The target was a DUF2058 family protein from Moraxellaceae.

Target sequence: CIRDRASIIQMIKQHKIVDFAGDVAYQFIDENKIKKVYLSQQVYNALVTGSLVIAKDQDQYAYLPKALAEKIDQKMKGFILINNAEKNEQTTDEEDPYAVYVIPDDLMW

Starting nanobody (VHH), numbered sequentially along the chain: DVQLQESGGGLVQAGGSLRLSCAASGSISDFFYLGWWRQAPGKEREFVARIYDNGIIDLADSVKGRFTISIDSAENTLALQMNRLKPEDTAVYYCFAFDDDDYWGQGTQVTVSS

All structures and outcomes here were computed, and none was measured experimentally.

## Trial 1: Phe98Arg

Phe98Arg, in CDR3, was strongly disfavored by the calculation. The phenylalanine had rested against target His15 and Leu68, whereas the arginine variant could not be placed reliably. A flexible, charged side chain probably suited this partly hydrophobic patch poorly. The starting design remained the template.

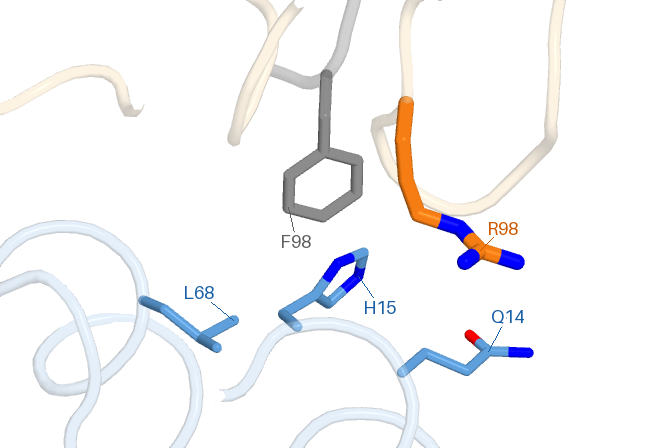
Phe98Arg near target Gln14, His15 and Leu68, with the old side chain in gray, the new one in orange and target residues in blue. Only one of the repeated predictions is pictured each time, with dashes for its possible hydrogen bonds; a bond that most other predictions lack is treated as absent in the text.

## Trial 2: Tyr52Phe, Asn54Phe

The calculation favored the CDR2 pair Tyr52Phe and Asn54Phe, and both entered the template. Binder position 52 gave up a hydrogen bond to the target His15 backbone but stayed against target Ile17 and Pro65. Position 54 traded hydrogen bonds with target Ser51 for packing on target Ala46, Ser51 and Leu52.

Elsewhere, binder Ile56 moved from target Leu52 to Val43, binder Asp102 gained a hydrogen bond to target His15, and binder Ile57 lost its backbone bond to target Gln42. Added hydrophobic burial may have outweighed the lost bonds, although neither substitution was tested alone.

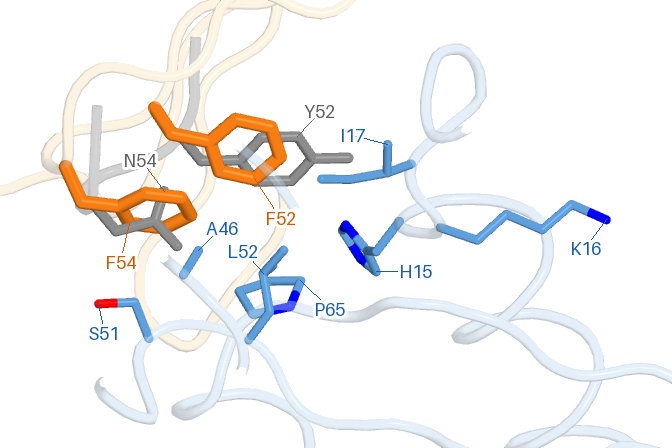
Tyr52Phe and Asn54Phe with target His15, Ile17, Ala46, Ser51, Leu52 and Pro65.

## Trial 3: Arg50Trp, Leu59Asn, Asp102Gln

Arg50Trp and Leu59Asn in CDR2, with Asp102Gln in CDR3, were heavily disfavored. In the template, binder Arg50 donated hydrogen bonds to the backbone of target Gln14 and Lys16, binder Asp102 bonded to target His15, and binder Leu59 only grazed target Val18 and Asp19. No dependable complex emerged for the variant. Losing the arginine was a plausible cause, but it was not isolated.

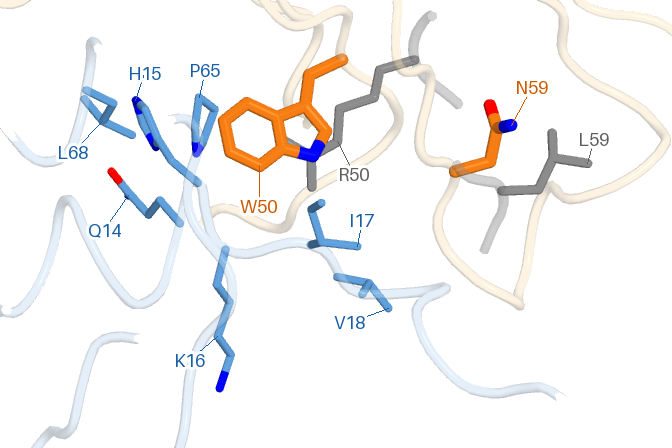
Arg50Trp and Leu59Asn with target Gln14 through Val18, Pro65 and Leu68.

## Trial 4: Tyr33Lys

The CDR1 substitution Tyr33Lys was disfavored by a wide margin. The tyrosine had both packed against target His15 and hydrogen-bonded to it, and with lysine the binder's placement became uncertain. Lysine can donate hydrogen bonds, but it presumably could not replace a flat ring beside the histidine.

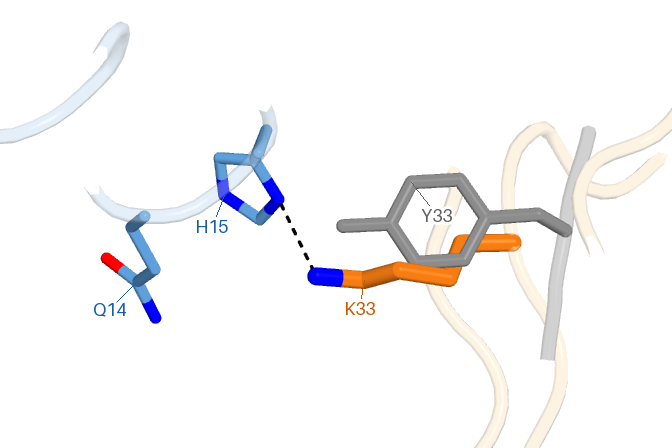
Tyr33Lys beside target Gln14 and His15.

## Trial 5: Tyr33Leu, Asp58His, Leu59Lys

The calculation strongly disfavored Tyr33Leu in CDR1 combined with Asp58His and Leu59Lys in CDR2. This set removed both the tyrosine that met target His15 and the aspartate that bonded to the backbone of target Val18 and Asp19, while binder Leu59 had contributed little contact. With no reliable model of the complex, the damage could not be divided among the substitutions.

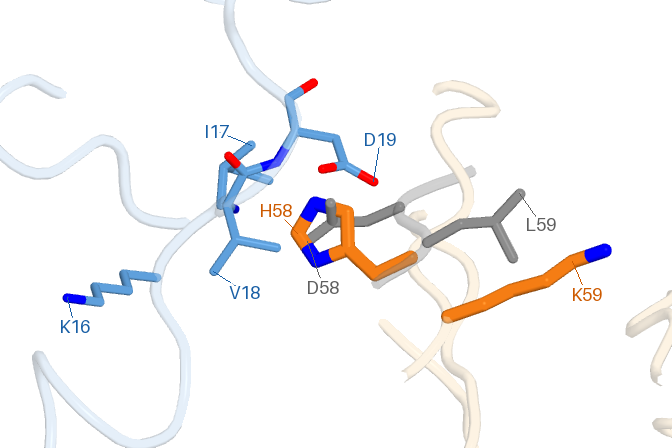
Asp58His and Leu59Lys near target Lys16, Ile17, Val18 and Asp19.

## Trial 6: Asp58Met

On its own, Asp58Met was sharply disfavored. Methionine preserved the packing on target Ile17 and Val18 but lost the hydrogen bonds to the backbone of target Val18 and Asp19. Packing also lapsed between binder Phe52 and target Pro65, and between binder Lys64 and target Asp19. The loop appeared to need a good acceptor for its backbone amides, which packing alone could not replace.

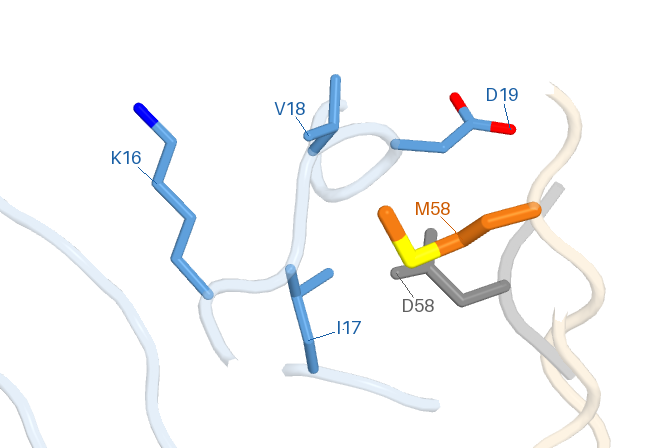
Asp58Met against target Lys16, Ile17, Val18 and Asp19.

## Trial 7: Gly55Asn

Gly55Asn, in CDR2, was disfavored. Both residues merely brushed target Gln42, but binder Ile56 lost its packing on target Val43 and binder Asp102 its hydrogen bond to target His15. Glycine may have permitted a loop shape that asparagine held less comfortably.

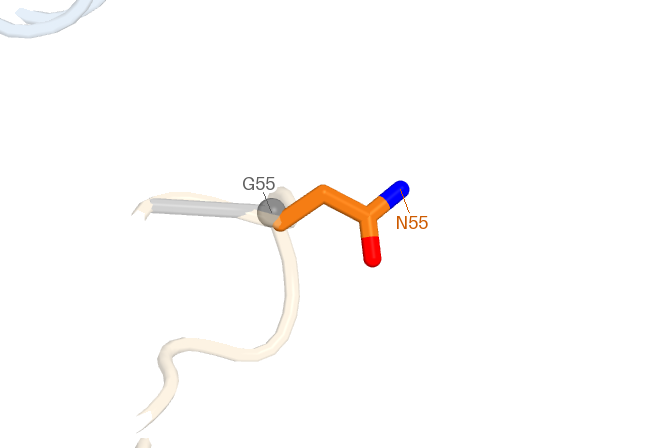
Gly55Asn, with no target residue near enough to be drawn.

## Trial 8: Phe32His, Phe52Leu, Asp101Tyr

Phe32His, Phe52Leu and Asp101Tyr, one in each CDR, were favored by the calculation and carried forward together. Binder His32 lay against target Ala67, as the phenylalanine had. Binder Leu52 kept target Ile17 but lost Pro65 in this model, while binder Tyr33 picked up that proline. Binder position 101 went from a glancing contact with target Lys71 to no consistent contact. These small rearrangements did not clearly explain the gain.

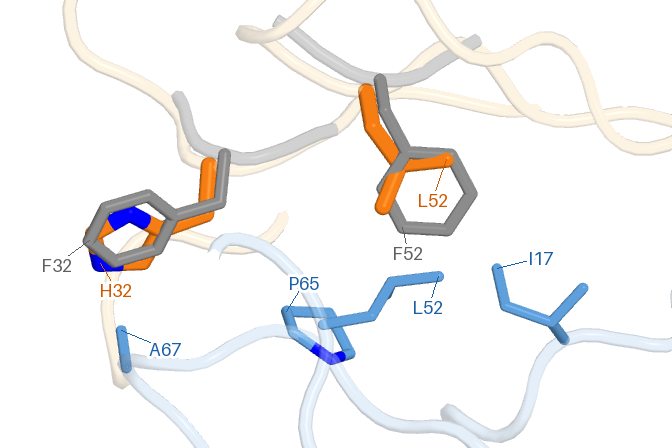
Phe52Leu and Phe32His with target Ile17, Leu52, Pro65 and Ala67.

## Trial 9: Ile56Leu

The calculation favored Ile56Leu in CDR2, and it joined the template. Leucine packed against target Gln42 and Val43 just as isoleucine had. Moving the branch point outward may have improved the fit to this helix, though the contacts themselves showed no difference.

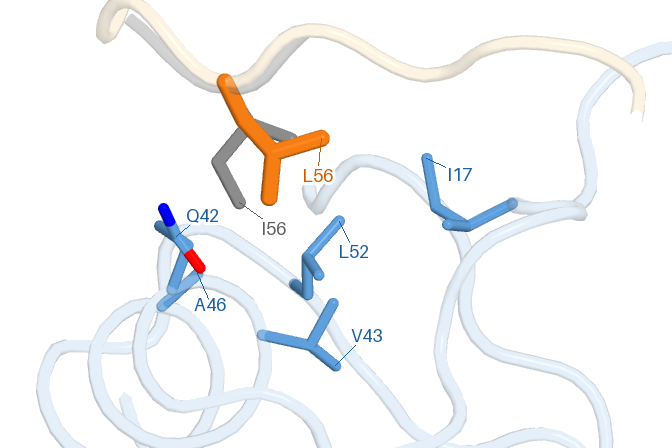
Ile56Leu among target Ile17, Gln42, Val43, Ala46 and Leu52.

## Trial 10: Arg50Leu, Phe54Tyr, Leu59Ile

Together, the CDR2 substitutions Arg50Leu, Phe54Tyr and Leu59Ile were strongly disfavored. Binder Arg50 had bonded to the backbone of target Gln14, His15 and Lys16, whereas leucine only skimmed target Ile17. Binder Tyr54 kept target Ser51 but lost Ala46 and Leu52, and binder position 59 stayed peripheral. Other packing on target Gln14, Ile17 and Val43 also disappeared. The missing backbone bonds were a likely contributor, though not an isolated one.

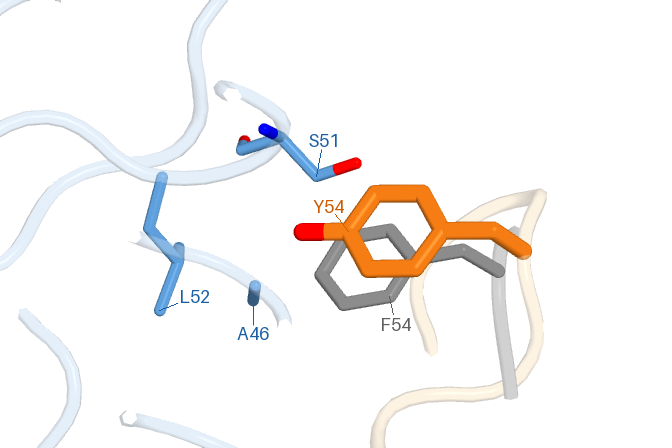
Phe54Tyr beside target Ala46, Ser51 and Leu52.

## Trial 11: Asp58Trp

Asp58Trp was heavily disfavored by the calculation. The binder shifted, and tryptophan packed on target Ile17, Gln42, Val43, Ala46 and Leu52 without the aspartate's backbone bonds. Binder Arg50 lost its bond to target Gln14, and framework Trp37 and Phe47 left target Gln14 and Val18. Binder Asp61 also approached the like-charged target Asp19. The new contacts, including a backbone bond from binder Ile57 to target Gln42, apparently could not compensate.

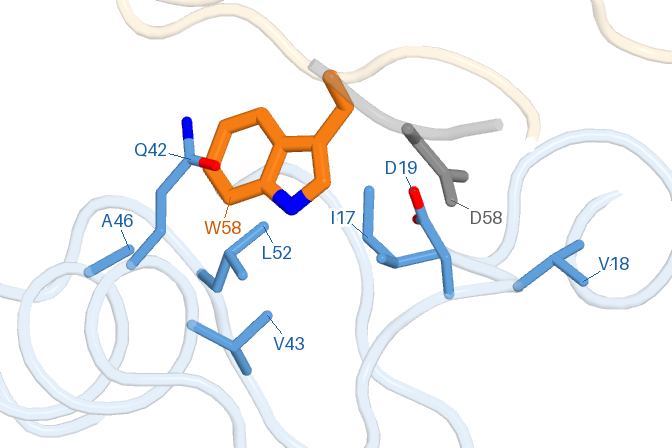
Asp58Trp with target Ile17, Val18, Asp19, Gln42, Val43, Ala46 and Leu52.

## Trial 12: Arg50Asp

The charge reversal Arg50Asp was disfavored by a large margin, and the variant had no trustworthy placement. Arginine had reached the backbone of target Gln14, His15 and Lys16. Aspartate is much shorter and cannot donate hydrogen bonds to carbonyl oxygens, which probably accounted for the result.

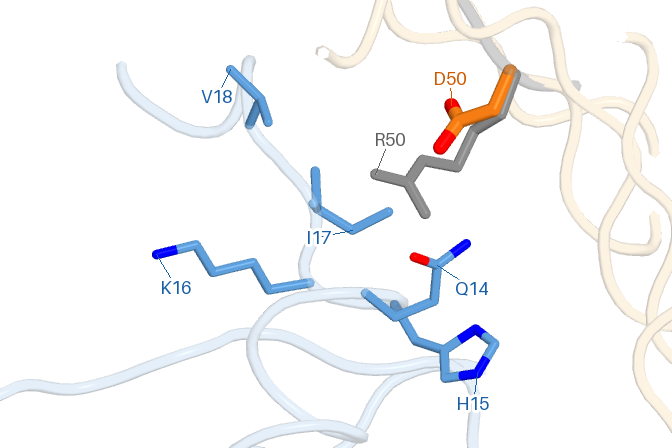
Arg50Asp laid onto the earlier design's pose, with target Gln14 through Val18.

## Trial 13: Phe54Tyr, Asp102Tyr

The calculation sharply disfavored Phe54Tyr paired with Asp102Tyr. Binder Tyr54 again held only target Ser51, and binder position 102 exchanged its hydrogen bond to target His15 for packing on target His15 and Leu68. Further packing formed around that histidine, but binder His32, Leu52 and Phe96 lost target Ala67, Ile17 and Gln14, respectively. The bulkier CDR3 residue may have unsettled its neighbors, although either substitution could have contributed.

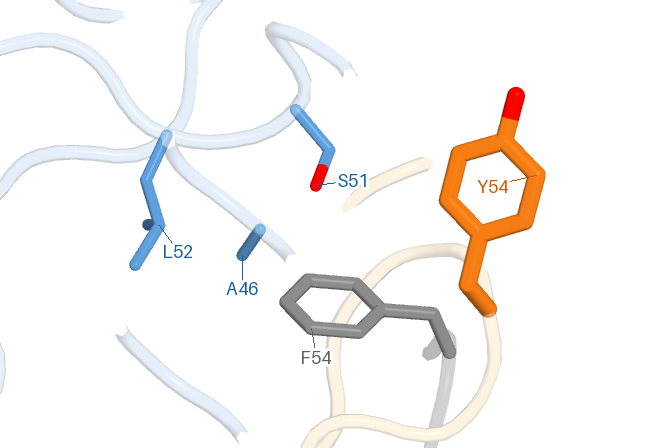
Phe54Tyr near target Ala46, Ser51 and Leu52.

## Trial 14: Leu52Phe, Phe54Tyr, Asp100Glu

The calculation was essentially indifferent to Leu52Phe, Phe54Tyr and Asp100Glu, so the template was kept. Either residue at binder position 52 packed on target Ile17 and Pro65 in this comparison. Binder position 100 retained its backbone hydrogen bond to target Lys71. Binder Tyr54 held target Ala46 and Ser51 but not Leu52, and binder Leu56 lost target Val43.

New contacts may have offset those losses: binder Glu44 formed a salt bridge with target Lys13, and binder Phe98 reached target Ala67. Tyrosine at binder position 54 was thus tolerated in this combination.

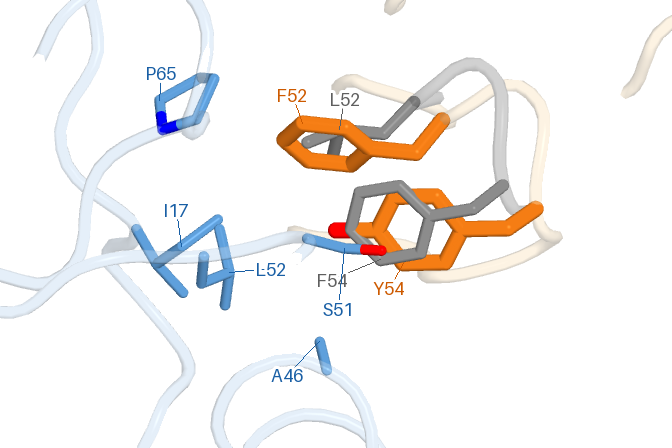
Phe54Tyr and Leu52Phe with target Ile17, Ala46, Ser51, Leu52 and Pro65.

## Trial 15: Tyr33Ser, Phe54Leu, Phe98Ile

Tyr33Ser, Phe54Leu and Phe98Ile were strongly disfavored as a set, and no convincing complex was predicted. Binder Tyr33 and Phe98 had both contacted target His15, while binder Phe54 had covered target Ala46, Ser51 and Leu52. Removing all these rings probably took away too much packing surface.

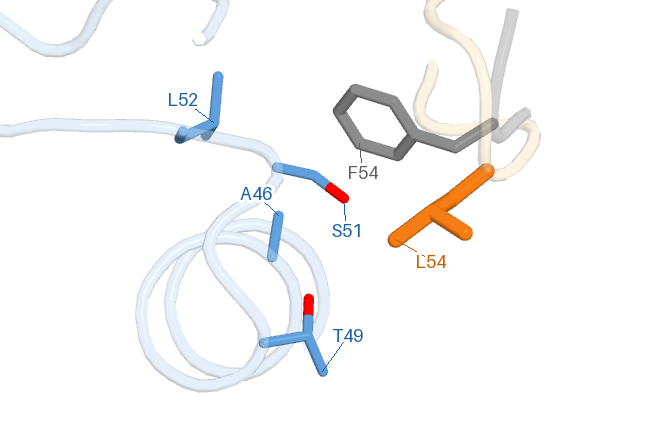
Phe54Leu with target Ala46, Thr49, Ser51 and Leu52.

## Trial 16: Phe54Leu

Tested alone, Phe54Leu was disfavored. Leucine made only faint contact with target Ser51, where phenylalanine had spanned target Ala46, Ser51 and Leu52. Binder Phe96 also lost target Gln14. Hydrophobicity without the ring's reach seemed insufficient here. The milder setback than in trial 15 suggested that Tyr33Ser, Phe98Ile or both had carried a further cost.

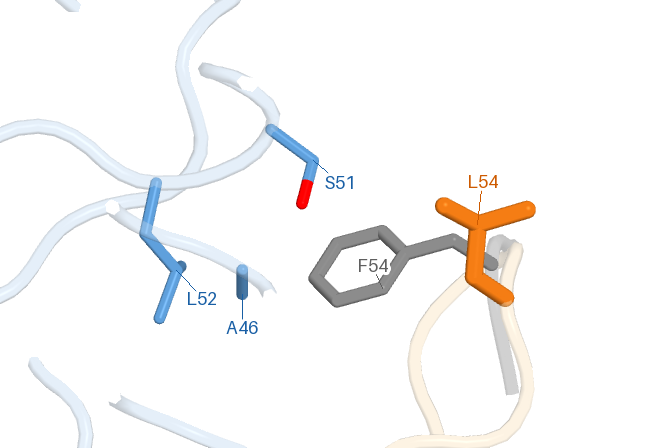
Phe54Leu beside target Ala46, Ser51 and Leu52.

## Trial 17: Arg50Asn, Phe96Met

The calculation heavily disfavored Arg50Asn in CDR2 with Phe96Met in CDR3. The arginine's bonds to the target backbone and the phenylalanine's packing on target Gln14 and His15 vanished, and neither replacement made a lasting contact. Binder Asp102 gained a hydrogen bond to target Gln14, evidently too little to compensate. Asparagine can donate hydrogen bonds but was probably too short to stand in for arginine.

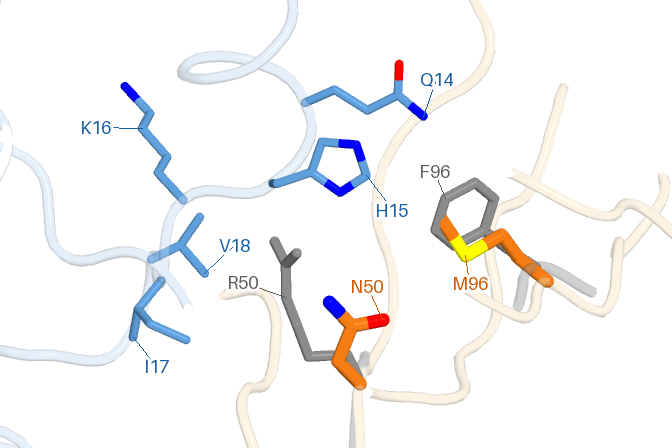
Arg50Asn and Phe96Met facing target Gln14 through Val18.

## Trial 18: Leu34Met, Leu52Tyr, Phe54Asn

Leu34Met in CDR1, with the CDR2 reversions Leu52Tyr and Phe54Asn, was strongly disfavored. Binder position 34 had no consistent target contact in either form. Binder Tyr52 kept target Ile17 but lost Pro65, which binder Phe98 now touched. Binder Asn54 only grazed target Ala46 and Ser51. Losing the ring at position 54 was a likely factor, in line with trial 16.

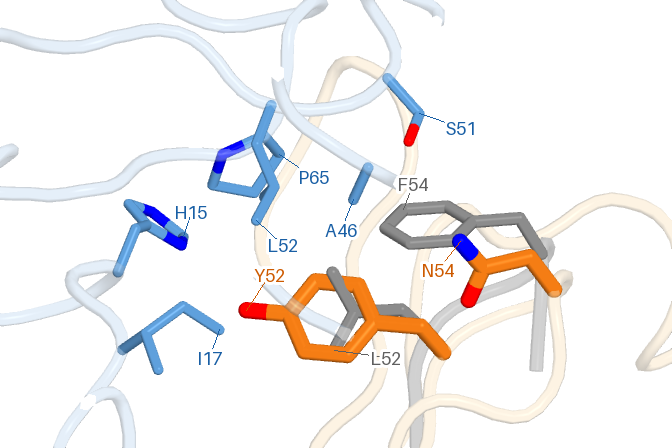
Leu52Tyr and Phe54Asn with target His15, Ile17, Ala46, Ser51, Leu52 and Pro65.

## Final design

The best design was the template from trial 9, carrying Phe32His, Tyr52Leu (by way of phenylalanine), Asn54Phe, Ile56Leu and Asp101Tyr. The calculation strongly favored it over the start, and its interface was predicted with confidence.

Final sequence: DVQLQESGGGLVQAGGSLRLSCAASGSISDFHYLGWWRQAPGKEREFVARILDFGLIDLADSVKGRFTISIDSAENTLALQMNRLKPEDTAVYYCFAFDDYDYWGQGTQVTVSS

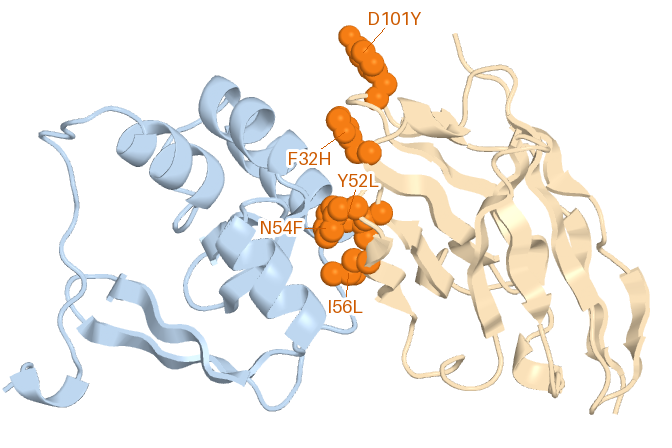
The whole final complex, with the target in pale blue, the binder in pale orange and side chains that differ from the start as orange spheres.

## What the target wanted from a binder

The predictions favored polar anchors matched to the target backbone from Gln14 to Asp19: a long donor, binder Arg50, and a compact acceptor, binder Asp58. They also favored aromatic binder residues around target His15, where Tyr33 and Phe98 were joined by Phe96. Every variant that replaced any of these residues was strongly disfavored, although Phe96 was never changed alone. Framework Trp37 and Phe47 added packing, and binder Lys64 formed a salt bridge with target Asp19, but these positions were not varied.

Elsewhere in CDR2, the predictions favored hydrophobic side chains of suitable shape. Phenylalanine outperformed leucine at binder position 54, over target Ala46, Ser51 and Leu52, and leucine outperformed isoleucine at binder position 56, against target Gln42 and Val43. Binder position 52 accepted leucine or phenylalanine, and position 55 did better as glycine than as asparagine.

By these predictions, the changes to avoid were putting positive charges in place of the rings beside target His15, shrinking the side chain at binder position 54, and trading the backbone hydrogen bonds of binder Arg50 or Asp58 for hydrophobic bulk.